The target is the iron-sulfur cluster assembly protein CyaY from a Myxococcales bacterium.

Target sequence: MDETTYYQHAKAAFRKVEEALDALGNDAVDFERAGDVLTITFPGGKKCVLNTQRPTRQLWLAADAKGWHFVLDASTGLWVDEKGTGVELYAQMSEIVRAHVGSPLSY

Starting minibinder sequence: NDSNKILQRVLEILQDMMNELVEYLKENGEVSIETLRIFKRIILRIAKYLVKKYGLSKEDYELIALMTKMFFDSAEDKVQ

All structures here are models of the binder with its target, and all binding outcomes are predicted from them rather than measured.

With L7→Y + M67→L in place, the binder is predicted to hold the target more loosely than the starting design, our reference. On the binder's first helix, L7 only grazes target T39 and K47, whereas tyrosine rests against both and reaches V49. On the third helix, leucine at 67 keeps target A62 but exchanges W60 for V49. Elsewhere, binder Q8 stops packing against target T39, and binder M70 against target H69, which may outweigh what the tyrosine adds. Neither replacement is kept.

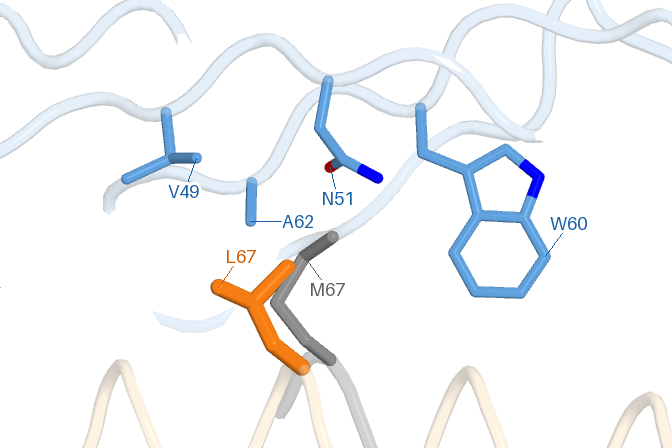
M67→L, with the old side chain in gray, the new one in orange, and target V49, N51, W60 and A62 in blue. Throughout, dashed lines are the polar contacts of just the one model drawn; the text goes by what most predictions agree on, which may be fewer bonds.

For K5→R + L63→I, the predicted effect on binding is favorable. Binder K5 merely lies against target E32, while arginine also forms a salt bridge with it. Isoleucine at 63 occupies leucine's place on target K47, V49 and A62, and nearby binder E59 trades its salt bridge to target K46 for contact with G45. The new charge pair is a plausible cause, though the differently branched side chain could contribute too. This variant becomes the reference.

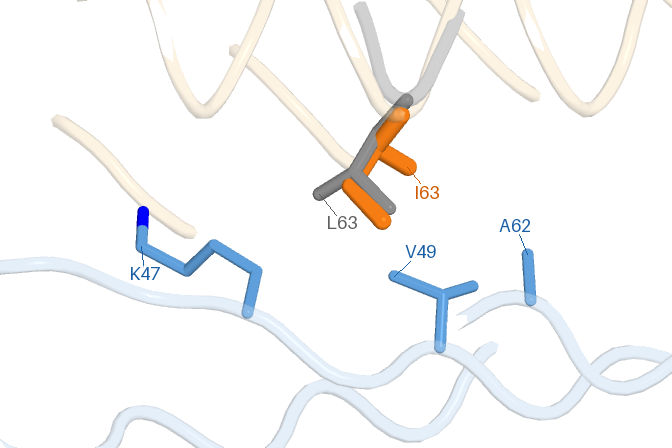
L63→I beside target K47, V49 and A62.

Computationally, the binder carrying N1→D + L7→F + Q15→R binds comparably to the reference. Phenylalanine settles against target T39, K47 and V49, and arginine pairs with target D36 at the expense of glutamine's hydrogen bonds to N51 and Q53. Binder residue 1 loses its backbone hydrogen bond to target E32, and binder E12 comes close to the like charge of target D36. Gains and losses seem to cancel, and the reference stands.

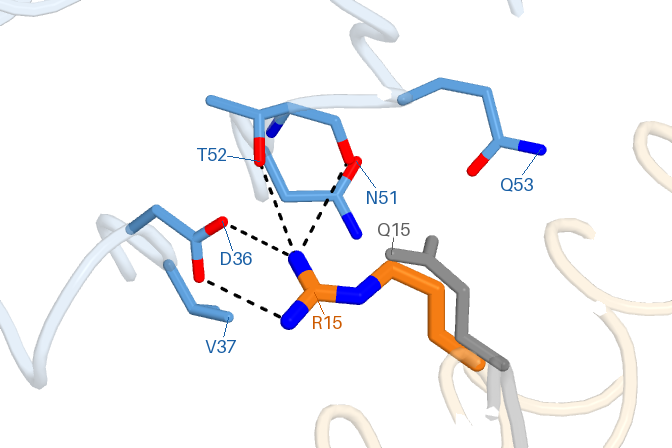
Q15→R with target D36, N51, T52 and Q53.

Once I63→L + M67→R + M70→E is introduced, predicted binding weakens. Binder M70 normally spreads across target W60, G67, W68 and H69; glutamate hydrogen-bonds to G67 and H69 but leaves both tryptophans. Arginine at 67 finds a hydrogen bond to target N51, yet neither it nor leucine at 63 holds on to target A62. Polar bonds look like poor compensation for this much nonpolar packing, and the variant is dropped.

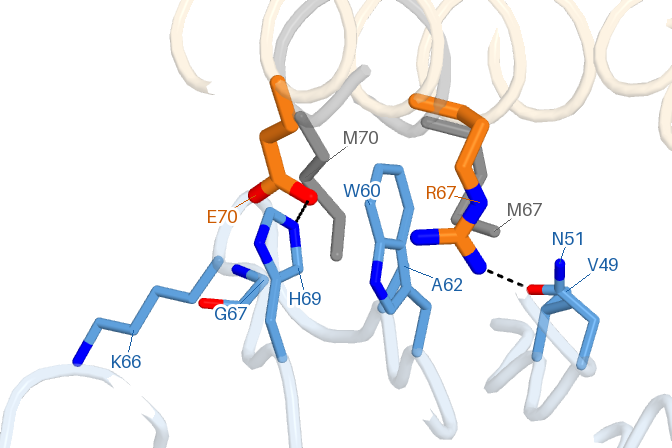
M70→E and M67→R among target N51, W60, A62, G67 and H69.

The computed effect of S3→E + M70→G is unfavorable for binding. Glutamate at 3 turns a glancing contact with target K47 into a salt bridge. Glycine, however, has no side chain to lay across the aromatic patch and only skims target W60 and H69, while binder L11 comes away from target V49. Losing the methionine probably costs more than the bridge returns, and glycine may also loosen the helix. We keep the reference.

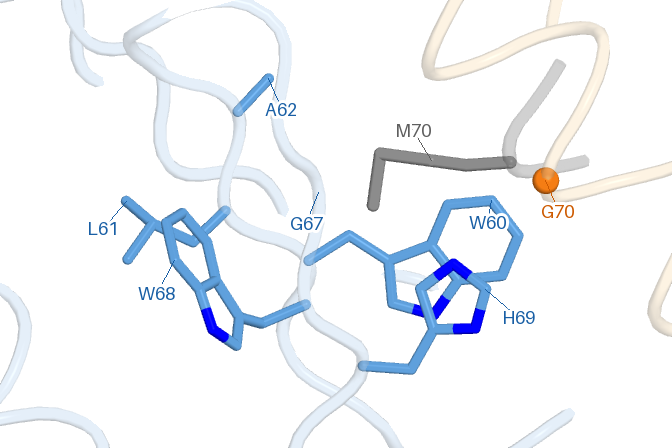
M70→G facing target W60, G67, W68 and H69.

In the models, the binder carrying R5→N + N19→Q binds about as well as the reference. Asparagine gives up the salt bridge to target E32, and glutamine at 19 loses a hydrogen bond to target Q53, just brushing P55. The contacts don't explain why these losses are tolerated, but they caution against crediting the earlier gain to R5 alone. Neither replacement goes forward.

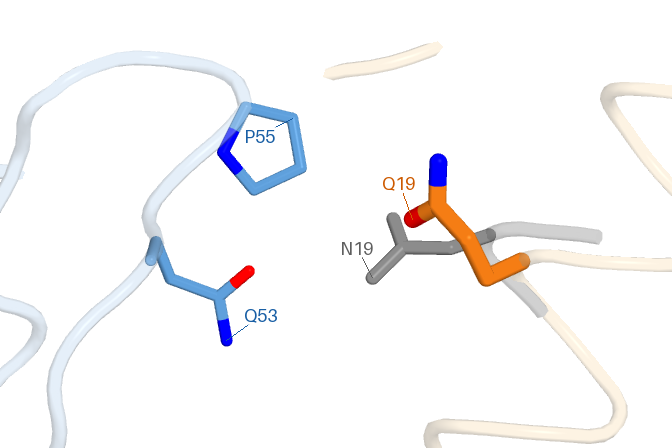
N19→Q near target Q53 and P55.

With Q15→S + M67→F + M70→I in place, the binder is expected to bind much as before. It sits differently on the target, though. Binder residue 15 moves from target N51, T52 and Q53 to W60 and H69, while binder residue 70 leaves that aromatic patch for target K47, C48 and V49. Phenylalanine at 67 lies on target W60, L61 and A62. A rearranged complex says little about these side chains in the original orientation, and the reference is retained.

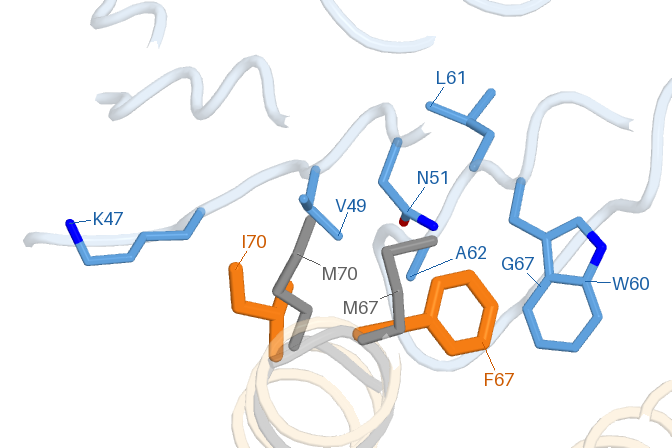
M70→I and M67→F, with the old binder overlaid on the new pose, beside target K47, V49, W60 and A62.

For N1→S + M67→L + S74→Q, the modeled effect on binding is favorable. Binder S74 simply touches target W60, but the longer glutamine hydrogen-bonds to target Q58 and E82 and leans on H69. Serine at 1 preserves the backbone bond to target E32, and leucine at 67 again exchanges target W60 for V49. Since that leucine also appeared in a losing variant, Q74 is the tempting explanation, although it is not tested alone. All three replacements enter the reference.

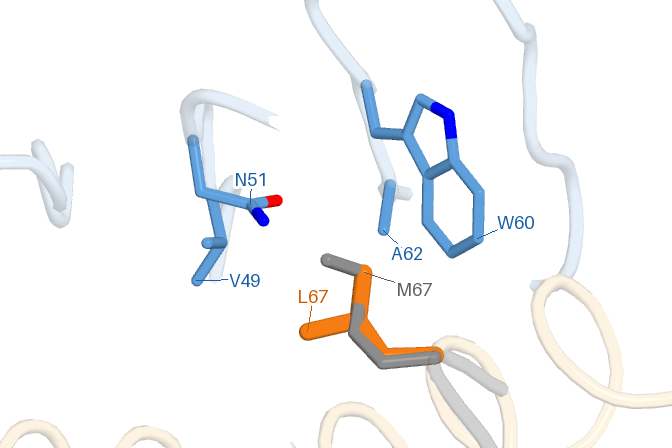
M67→L with target V49, N51, W60 and A62.

Computationally, the binder carrying S1→T + E59→Y + Q74→K binds less well than the reference. Threonine keeps the backbone bond to target E32, and tyrosine lies on target G45 and K46 as glutamate did. Lysine at 74 forms a salt bridge with target E82 and touches T56 and W60, but gives up Q58 and H69. Either that exchange or the removal of an acid beside target K46 could be responsible. The variant is set aside.

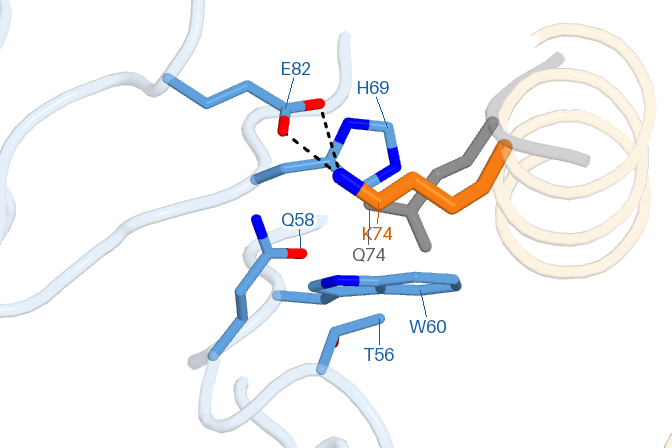
Q74→K among target T56, Q58, W60, H69 and E82.

Once S1→N + N4→K + L66→M is introduced, the binder is predicted to bind far more loosely. Binder N4 hydrogen-bonds to target T41 and K47; lysine abandons them for salt bridges to D30 and E32. Binder residues 1 and 8 both lose their hydrogen bonds to target E32, and methionine at 66 slips off target A62. The polar network at the start of the first helix may be worth more than the new charge pairs. The reference is unchanged.

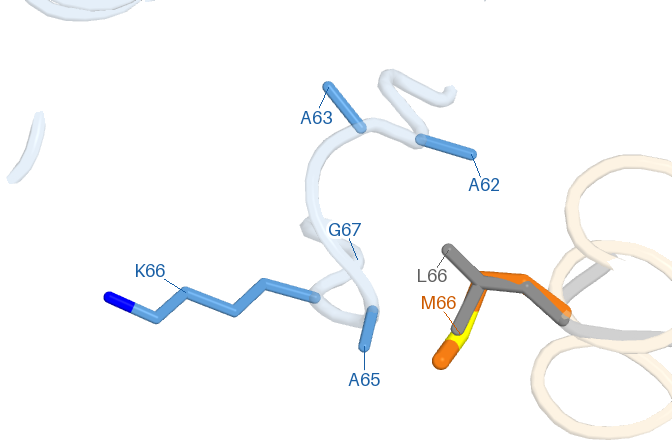
L66→M beside target A62, A65 and K66.

The predicted effect of Q15→D + N19→P + L66→M is neutral for binding. Aspartate hydrogen-bonds to target N51 as well as Q53, and proline removes only a faint contact with target P55. This time methionine keeps target A62, A65 and K66 and adds G67, although binder Q74 loses target H69 and E82. Methionine at 66 can evidently be accommodated, which points suspicion for the preceding loss toward positions 1 and 4. Nothing is carried forward.

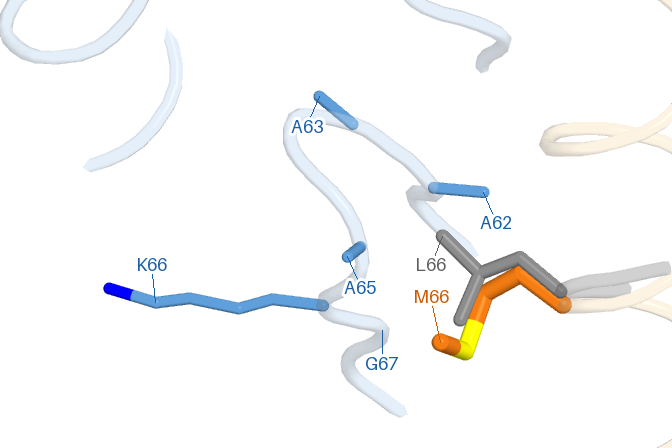
L66→M with target A62, A65, K66 and G67.

By prediction, the binder carrying Q8→R + I63→W + Q74→G binds far worse than the reference. No reliable arrangement of the complex emerges, so we can reason only from the old contacts. Binder Q8 fits against target A34, V37 and T39, and binder I63 against target K47, V49 and A62. Arginine and tryptophan may be too bulky for those sites, while glycine cannot make the side-chain bonds of binder Q74. The variant is discarded.

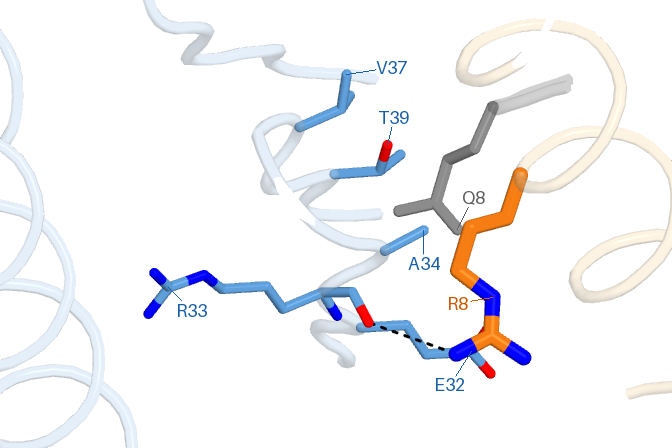
Q8→R with target E32, A34, V37 and T39.

With E59→L + F71→M in place, modeled binding is looser. Leucine still lies on target G45 and K46, and methionine still meets target W60, though binder I63 loses target A62. The contacts change little, so the cause may lie in their chemistry: an acid suits the neighborhood of a lysine, and a rigid aromatic ring may fit tryptophan better than a flexible chain does. The reference keeps E59 and F71.

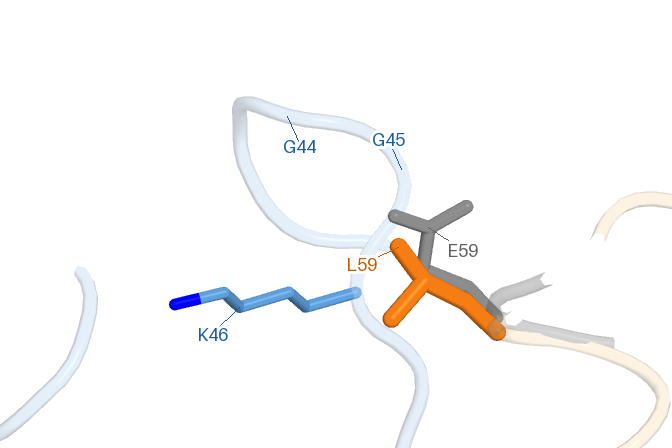
E59→L next to target G44, G45 and K46.

For L67→F + M70→Q + F71→L, the computed effect on binding is strongly unfavorable. Each new side chain touches target W60, but the surrounding interface thins. Phenylalanine at 67 leaves target V49 and A62, and glutamine at 70 leaves target G67 and W68. Binder L11 and I63 also lose target V49 and A62, respectively. Gathering around W60 is apparently no substitute for covering the wider nonpolar surface, and we stay with the reference.

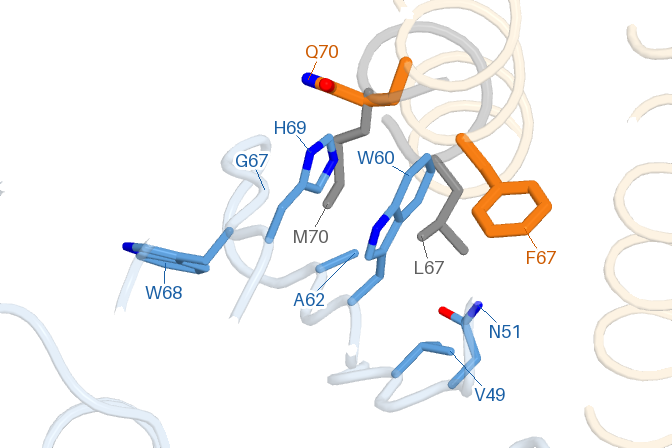
M70→Q and L67→F among target V49, W60, A62, W68 and H69.

Computationally, the binder carrying E12→I + Q74→K + E76→I is on a par with the reference. Isoleucine at 12 gains a contact with target V37, while position 76 has no lasting contact before or after. Lysine at 74 again pairs with target E82, this time staying against H69. Lysine thus seems tolerable here, and the earlier loss that included it may owe something to E59→Y. These replacements are not retained.

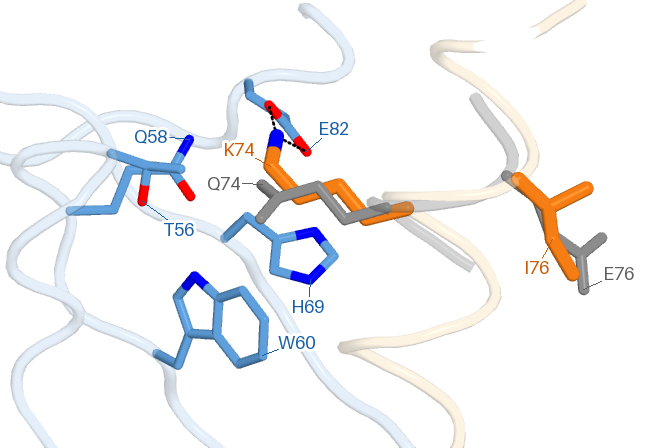
Q74→K and E76→I with target Q58, H69 and E82.

Once S1→T + N19→H + L67→A is introduced, the binder is predicted to bind as before. Threonine maintains the backbone bond to target E32, and histidine hydrogen-bonds to target Q53 while resting on P55. Alanine withdraws from target V49 and A62, leaving a slight touch on W60. Either histidine compensates or position 67 contributes less than its central location suggests. The reference stands.

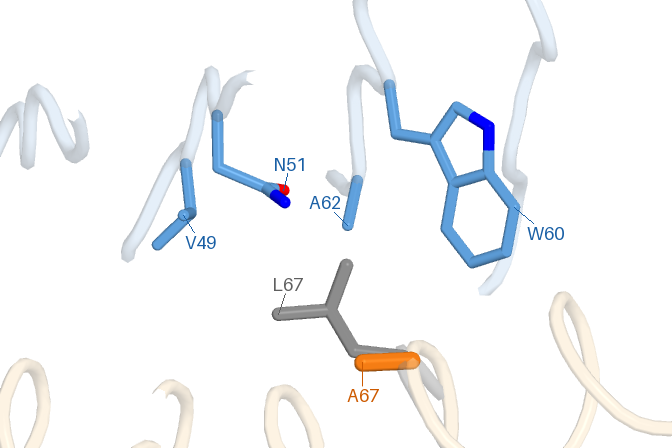
L67→A facing target V49, W60 and A62.

The predicted effect of L66→R + M70→Y is strongly unfavorable for binding. The binder can no longer be placed with confidence, so its new contacts are unknown. In the reference, L66 covers target A62, A65 and K66, and M70 covers the adjoining aromatic patch. Arginine could be repelled by target K66, and tyrosine may be too stiff to follow the surface as methionine does. Both are dropped.

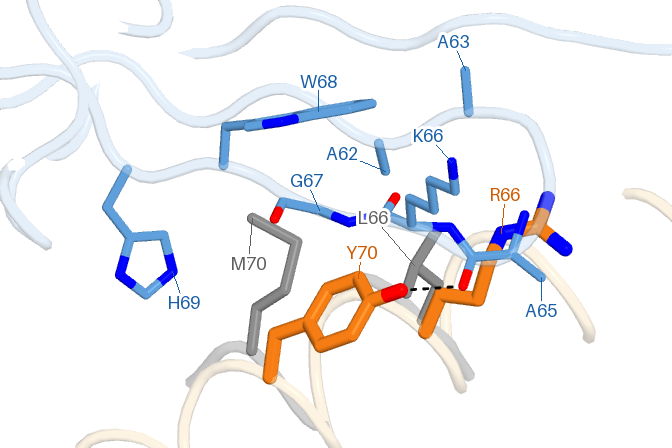
M70→Y and L66→R with target A62, A65, K66, W68 and H69.

In the models, the binder carrying Q8→A + L11→I + Q15→L binds better than the reference. Alanine surrenders glutamine's hydrogen bonds to target E32, V37 and T39, keeping only its packing against V37. Isoleucine at 11 spans target V37 and V49, where leucine reached only V49, and leucine at 15 loses the bond to target Q53 and skims N51, T52 and W60. Binder E12 now touches target V37 and hydrogen-bonds to the D36 backbone. Together, the replacements may let the first helix settle more snugly around that valine. This variant becomes the reference.

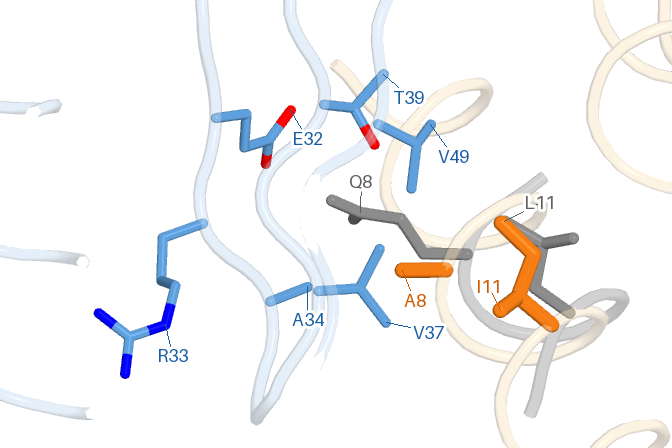
Q8→A and L11→I beside target E32, A34, V37, T39 and V49.

With S1→P + E59→K + F71→L in place, the binder is expected to bind more loosely. Proline loses the backbone bond to target E32, and binder E12 comes away from target D36 and V37. Lysine at 59 lies along target G44, G45 and K46, placing like charges near each other, while leucine at 71 meets target W60 without an aromatic ring. Any of these could contribute, and the variant is not kept.

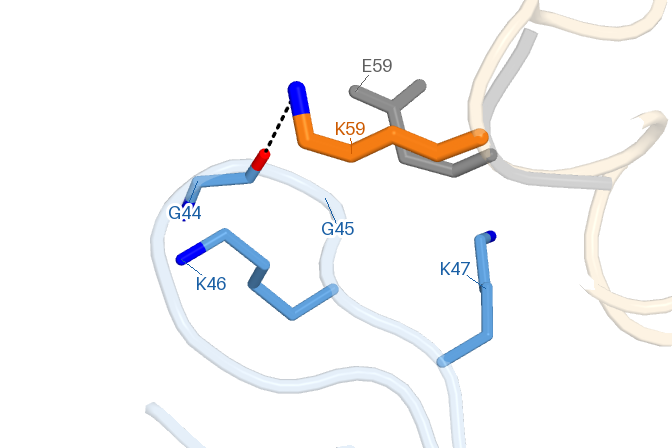
E59→K alongside target G44, G45, K46 and K47.

The best design overall therefore carries N1→S + K5→R + Q8→A + L11→I + Q15→L + L63→I + M67→L + S74→Q. It is predicted to bind far better than the starting design, and its interface is modeled with confidence.

Final sequence: SDSNRILARVIEILLDMMNELVEYLKENGEVSIETLRIFKRIILRIAKYLVKKYGLSKEDYEIIALLTKMFFDQAEDKVQ

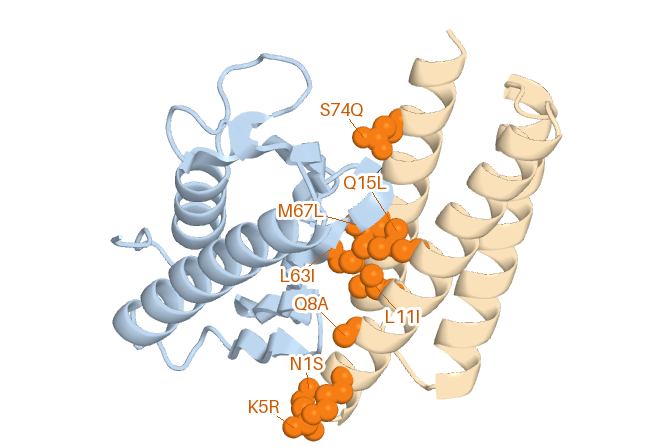
The whole final complex, with the target in pale blue, the binder in pale orange and the side chains that differ from the start as orange spheres.

Against this target, the predictions favor a nonpolar center with polar contacts at its edges, though no replacement was tested alone. On the binder's third helix, I63, L66 and L67 supply moderately sized aliphatic side chains around target A62, with some latitude at 66 and 67. Binder F71 puts an aromatic ring on target W60, and flexible M70 spans target W60, G67, W68 and H69. Flanking these, the models favor acids at binder 59 and 60, beside target K46 and K47, and a long polar residue at 74 that reaches target E82.

On the first helix, the favored combination is a small residue at 8 and a branched hydrophobe at 11 against target V37, together with leucine at 15. Binder N4 hydrogen-bonds to target T41 and K47, and binder R5 pairs with target E32, though that bridge appears dispensable. Positions 15 and 19 accept varied chemistry.

The predictions argue most consistently against giving up binder E59 or F71, since every such variant loses ground, or M70, whose only neutral replacement comes with a different pose. Lysine at 4, arginine at 8 or 66 and tryptophan at 63 each appear in a large predicted loss and are best avoided. An extra salt bridge does not seem to pay when the same variant disturbs the central packing or the hydrogen bonds around it.